# Designing a minibinder against the Rorf147 protein

The surface that the binder covered on the Rorf147 protein comprised an exposed N-terminal strand with its trailing loop, and a neighbouring patch of helix ends and loops. The 94-residue binder paired its third strand with the target's strand and laid its second helix across the patch. Every structure and effect on binding described here was predicted by computation, not measured.

Target sequence: MKQVRDMDYSSLFPEVDEKKTIANVKRFLSVELPRMERVSHQDITCLKSPVVSDLPKAPASDNKAETTIYRKLYAEQVVWRTSEAIDGCDHISQVLLKRLFADKSAIYDYQLMNELGYGNDRYYFYKNRACLQFADTYLLDDLHTYL

Starting binder: DSVKIRLEIPELDLTQTLTVYEDGTMYFKMRGDEALFKRHIDPETFDRLLKEFQRRGRAAMSRYRSGKISFEEMVEEAEEILDEFVEEVEERLQ

Backbone model:
């Protein structure tokens, strides 16, 4: 019994810094996602087939051909996992995330606010919640900041 | 109300318990010989496995709270996530 211990991992689900997490999600969807679409030559609005393989282990830096293939595969995973994460959100979150970040036509908050018929407080409540749901459902990387 | 999922890795004298609550939270506990465990799995590999476990668990909780899956479906996902975590740990014993 002396060497047996509880290894309590309740902290695996720590309290989230909501403001910083929302900021991470917005930057990811507005900056990283378009970059990954370019690297992978994919369009998140027109995905044809799922990426079927797990990412290989990151290559050593001295193999350029292997590094280039890895970057493309990673970008493909990012695009696919982003689409999957959006689909895992509730309905209004899907609408907000798709119209703001995953649509070829540029749309601004005020335009979407008008389309939904929401006032300012209600709109940003749902937008913030959508970002937090996205962070929770995005499986490839951890977009949370913790308290 | 809650459901407890318990798995063992006898080779490491290790027991994992994942408790899934109806409010959509999960609690994970491992019990075992830390010295024996550390001889078989390096800390970096274990940390990566825990982070993957965390991400999948959080995603299941979020889908449940969002109404995309039922409580029973969340428990099934939790069982799958824990099974896969245990399989990954067992593979490192080889």
């Amino acid at each position: 019994m002396k060497q047996v211990r509880d290894m309590d991992y309740s902290s695996l689900f720590p309290e989230v810094d909501e403001k910083k997490t929302i900021a991470n999600v917005k930057r990811f969807l507005s900056v990283e996602l378009p970059r990954m679409e370019r690297v992978s030559h994919q369009d998140i609005t027109c995905l044809k087939s799922p990426v079927v393989s797990d990412l290989p282990k990151a290559p050593a830096s001295d193999n350029k051909a292997e590094t280039t293939i890895y970057r493309k595969l990673y970008a493909e995973q990012v695009v696919w996992r982003t689409s999957e994460a959006i689909d895992g959100c509730d309905h209004i979150s899907q609408v907000l995330l798709k119209r703001l970040f995953a649509d070829k036509s540029a749309i601004y908050d005020y335009q979407l606010m008008n389309e939904l018929g929401y006032g300012n407080d209600r709109y940003y409540f749902y937008k913030n919640r959508a970002c937090l749901q996205f962070a929770d459902t995005y499986l490839l990387d951890d977009l949370h900041t913790y308290l | 109300d809650s459901v407890k999922i318990r798995l063992e890795i006898p080779e490491l004298d290790l027991t994992q318990t994942l408790t899934v609550y109806e409010d959509g939270t999960m609690y994970f506990k491992m019990r075992g010989d830390e010295a024996l465990f550390k001889r078989h799995i390096d800390p970096e590999t274990f940390d990566r496995l825990l982070k993957e476990f965390q991400r999948r668990g959080r995603a299941a909780m979020s889908r449940y709270r969002s109404g995309k899956i039922s409580f029973e479906e969340m428990v099934e996902e939790a069982e799958e996530i824990l099974d896969e975590f245990v399989e990954e740990v067992e593979e490192r014993l080889q």

Each round edited the running best and was compared with it. Target residues are labelled as such, and all others are the binder's.

## The second helix and the target's C-terminal region

Round 1 made the edit A59L, which was predicted to be damaging. A59 had formed a backbone hydrogen bond with target D136, whereas the variant could not be placed with confidence. So close an approach probably left little room for leucine.

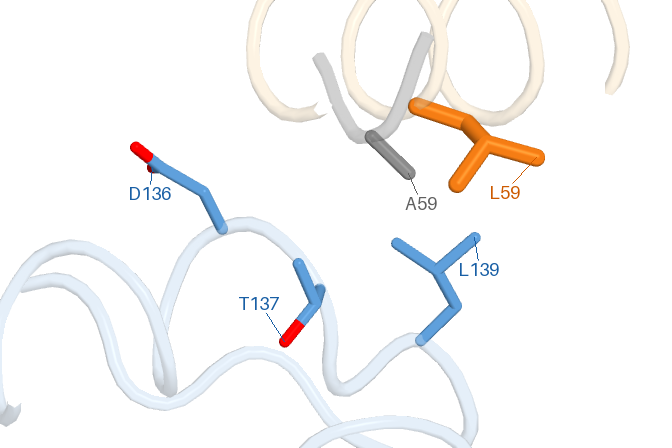
A59L near target D136, T137 and L139, with the old side chain gray, the new one orange and target residues blue. Here and below, any dashes link polar atoms that lie close in one sampled model; the description keeps to bonds found in a majority of the models.

With R55Y in round 2, predicted binding was much weaker. R55 had lain against target L139 and hydrogen-bonded to its backbone. The variant had no reliable pose, perhaps because a rigid ring could not mimic arginine's flexible reach toward the loop.

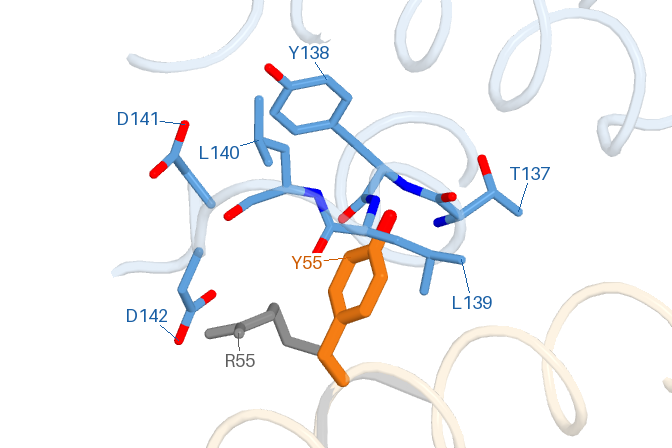
R55Y, laid onto the earlier design's pose, with target T137 to D142.

## The paired strands and the helix alongside

Round 3 combined M30E, E34Y and S66H, and was far inferior by the score. M30 had rested on target M7 and Y9, E34 had formed a salt bridge with target R5, and S66 had only grazed the target. No dependable pose emerged. Placing a charge among hydrophobic groups and removing a salt bridge were both plausible causes.

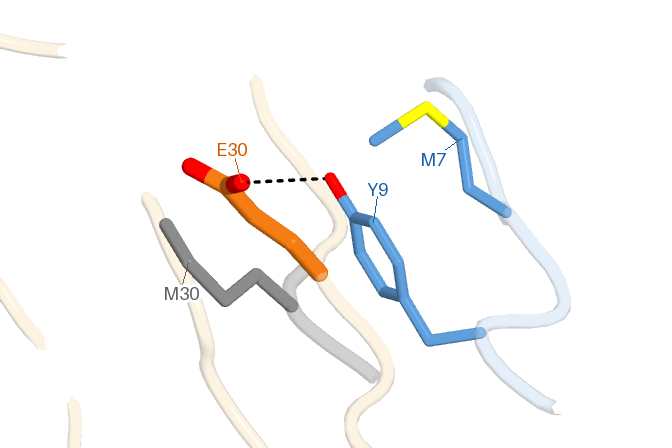
M30E with target M7 and Y9.

K51H, in round 4, was predicted to bind much more tightly and became the running best. The lysine had made no lasting contact, but histidine hydrogen-bonded to target D142 and packed against target Y146, as suits a polar ring. R55 also gained a salt bridge to target D142 and bonds to the loop's backbone. These gains apparently outweighed the contacts that F28, F53 and Q54 lost with target L12.

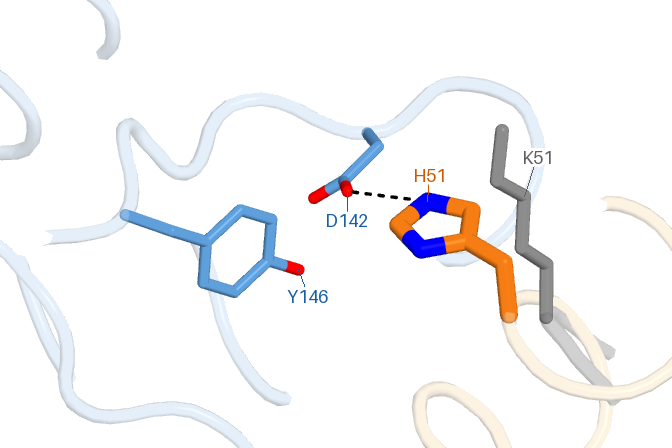
K51H with target D142 and Y146.

Round 5 brought D13E, M61Q and S66N, which together were predicted to be advantageous and were carried forward. Serine had only touched target D90, while N66 also hydrogen-bonded to target Q133 and the backbone of target G88. Q61 kept methionine's contact with target F13, and position 13 remained unengaged. M26 gained a backbone bond to target L12. Asparagine's amide offered the clearest explanation, though it was not tested alone.

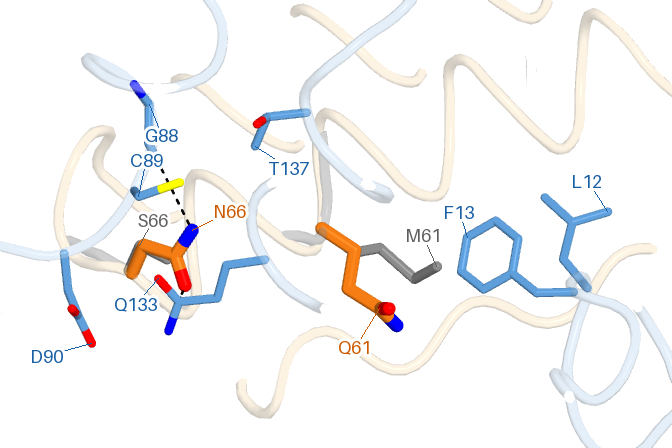
S66N and M61Q with target L12, F13, G88, C89, D90, Q133 and T137.

For K29R, Q54K and R58S in round 6, predicted binding was far weaker. R58 had packed against target F13 and D136 and bonded to the backbone of target P14, but serine scarcely reached the surface. Position 29 switched its salt bridge from target D6 to D8, and position 54 traded target L12 for Y9, S11 and F13. The new contacts evidently did not compensate for a loosened hold on the loop.

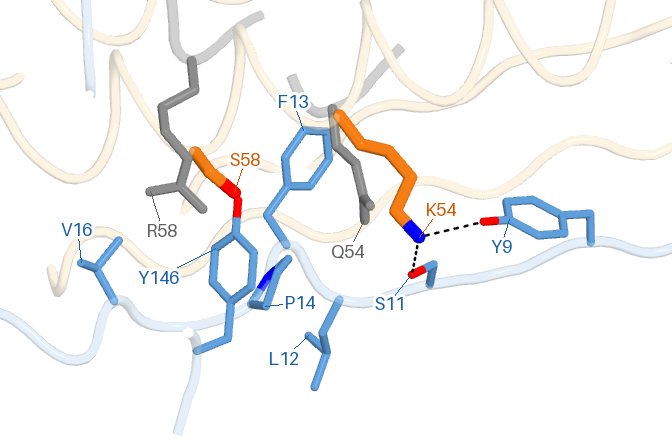
R58S and Q54K with target Y9, S11, L12, F13, P14, V16 and Y146.

Round 7 introduced G32M, G57A and R63Y. The variant was superior by the score and became the running best. M32 kept glycine's backbone bond to target R5, A57 packed against target F13 where glycine had hardly touched, and Y63 added target T137 to arginine's contact with target G88. Replacing glycines may also have steadied the strand and helix, but the contributions could not be separated.

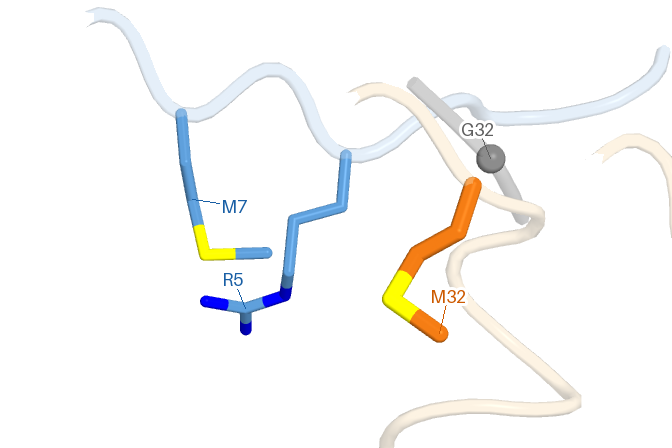
G32M with target R5 and M7.

## The loops on either side of the second helix

The edits of round 8, I41V, R55K and E76R, were predicted to be damaging. Positions 41 and 76 made no steady target contact before or after. K55 still held target L139, but lost arginine's bond to the backbone of target D141 and its salt bridge with target D142. Positive charge alone seemed insufficient where a guanidinium group had bridged several acceptors.

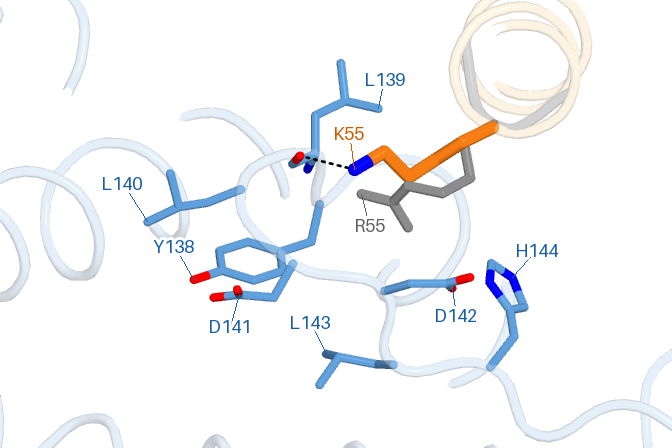
R55K with target Y138 to H144.

Round 9 tried E13Q, L50D and F53I, and the variant was predicted to bind more weakly. In the running best, E13 had come to form a salt bridge with target K2, which neutral glutamine lost. L50 and F53 had covered target Y9 and L12, respectively, whereas their replacements made only glancing contacts. Either the lost charge pair or the thinner hydrophobic cover could have been responsible.

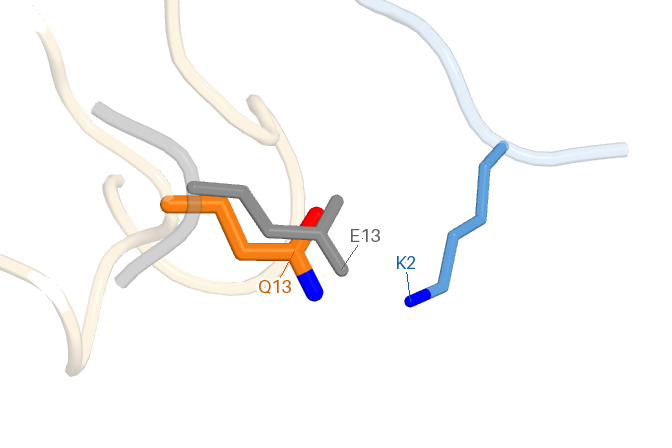
E13Q with target K2.

A59V, in round 10, was predicted to be severely damaging. Valine touched target L139 just as alanine had, but R55 lost its salt bridge with target D142 and R58 its bond to target P14. Taken with the leucine result, this suggested that extra bulk here kept the helix from seating properly.

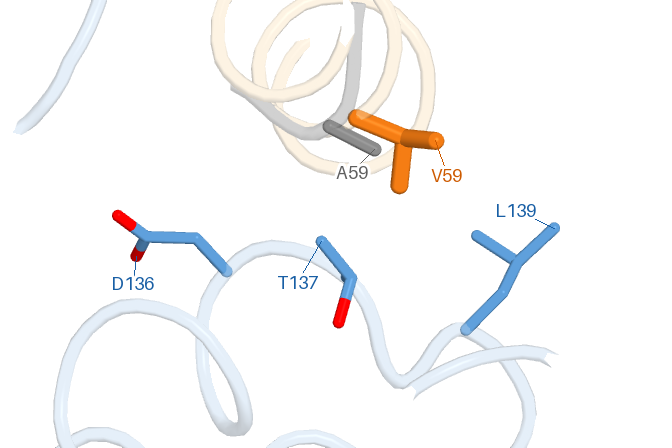
A59V with target D136, T137 and L139.

## The strand's side chains and their helical neighbours

Round 11 joined F28D, H51Q and R58Y, and predicted binding was much weaker. D28 stayed paired with target Y9 but lost phenylalanine's contact with target L12. Q51 gave up histidine's hold on target D142 and Y146. Y58 still met target F13 and D136, yet lacked the bond to target P14. Any of these losses could have contributed.

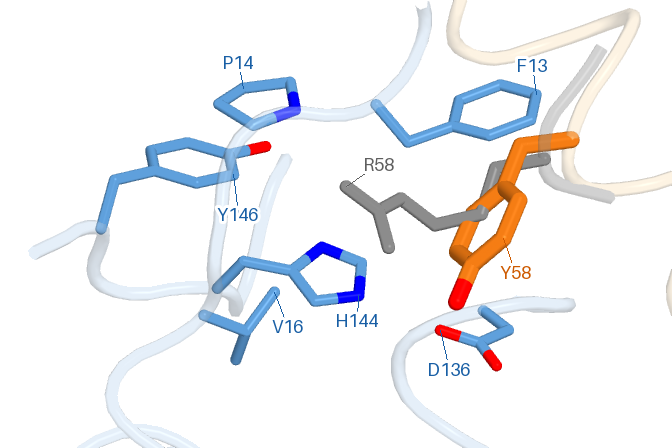
R58Y with target F13, P14, V16, D136, H144 and Y146.

F28Y, R31Y and K68A made round 12 far inferior by the score. The binder shifted, and none of the new residues held the target. Gone were F28's pairing with target Y9, R31's salt bridge with target D6, and K68's bonds to the backbone of target D87 and C89. The contacts did not reveal which edit drove the move.

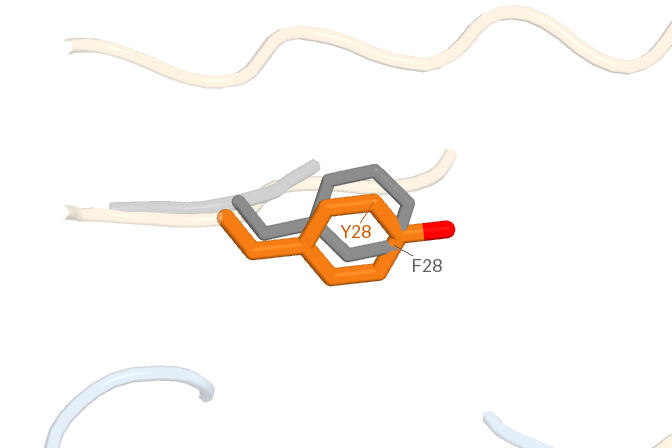
F28Y, with the old binder laid onto the new pose and no target residue close enough to draw.

In round 13, M32G, H51N and N66S gave weaker predicted binding. Glycine lost the backbone bond to target R5, and N51 did not engage target D142 or Y146. Serine retained only a contact with target D90, dropping the bonds to target G88 and Q133. F28 also came unpaired from target Y9, so the cost was probably spread across the interface.

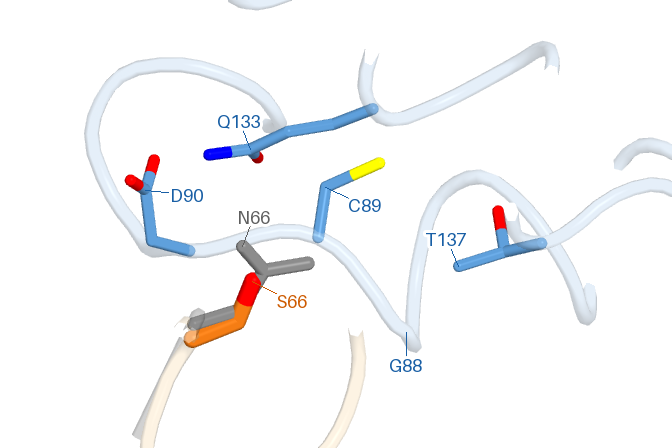
N66S with target G88, C89, D90, Q133 and T137.

The round 14 variant, L18A with Y27R and R58A, was predicted to bind far more weakly. R27 formed a salt bridge with target D8 in place of tyrosine's packing on target S10 and S11. A18 lost a faint contact with target L12, and A58 lost all of arginine's contacts. M26 also released target L12 and F13, again suggesting that a new charge pair could not make up for the loop.

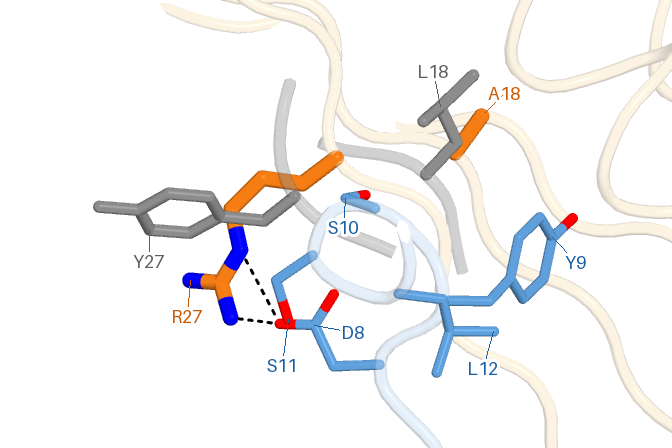
Y27R and L18A with target D8 to L12.

## The helix face between the target's terminal segments

Round 15 tested E34Q, F53L and R58F, a set predicted to be strongly damaging. Q34 kept its backbone bond to target Q3 but lost the salt bridge with target R5. L53 no longer covered target L12, and F58 kept only target F13. Like the other replacements for R58, phenylalanine did not bond to target P14, although each had come with other edits.

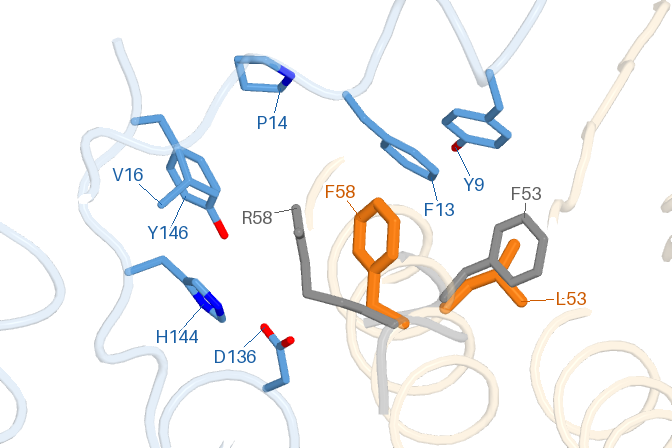
R58F and F53L with target Y9, F13, P14, V16, D136, H144 and Y146.

With H51V in round 16, predicted binding was weaker. Valine made neither the hydrogen bond to target D142 nor the contact with target Y146. Lysine, glutamine and asparagine had not engaged them either, which suggested that the site favored a ring that could also donate a hydrogen bond.

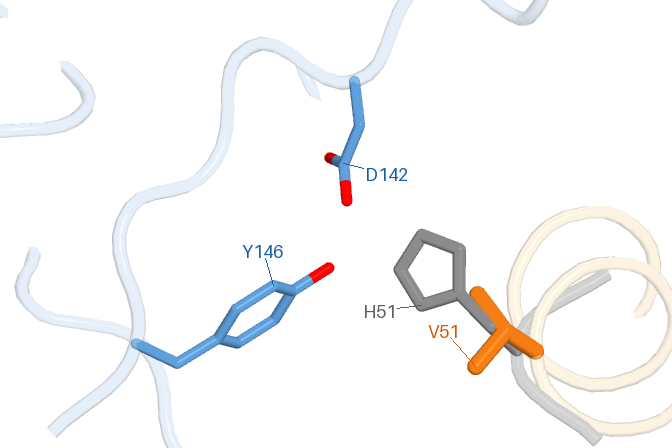
H51V with target D142 and Y146.

## What this target wants from a binder

The best design overall came from round 7 and carried D13E, G32M, K51H, G57A, M61Q, R63Y and S66N. It was far superior to the start by the score, and its interface was modelled with confidence.

Final binder: DSVKIRLEIPELELTQTLTVYEDGTMYFKMRMDEALFKRHIDPETFDRLLHEFQRRARAAQSYYRNGKISFEEMVEEAEEILDEFVEEVEERLQ

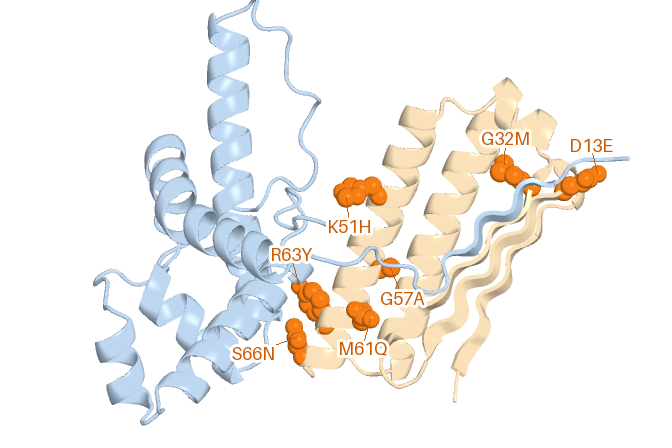
The final complex, with the target pale blue, the binder pale orange and side chains that differ from the start as orange spheres.

The predictions favored a strand paired to the target's backbone through positions 26, 28, 30 and 32, with hydrophobic M26, F28, M30, L50 and F53 covering target M7, Y9, L12 and F13. Complementary charges lined this region, with E13, R31 and E34 facing target K2, D6 and R5.

On the helix, single edits gave the firmest evidence. They favored histidine at 51 for target D142 and Y146, arginine at 55 for the same loop, and a small alanine at 59. Grouped edits also supported arginine at 58 for target F13 and P14, and A57 beside target F13. Near target G88, they supported tyrosine at 63, asparagine at 66 and lysine at 68.

The predictions argued against bulk at 59, replacing H51 or the arginines at 55 and 58, and, less directly, putting acidic side chains at the hydrophobic positions 28, 30 and 50.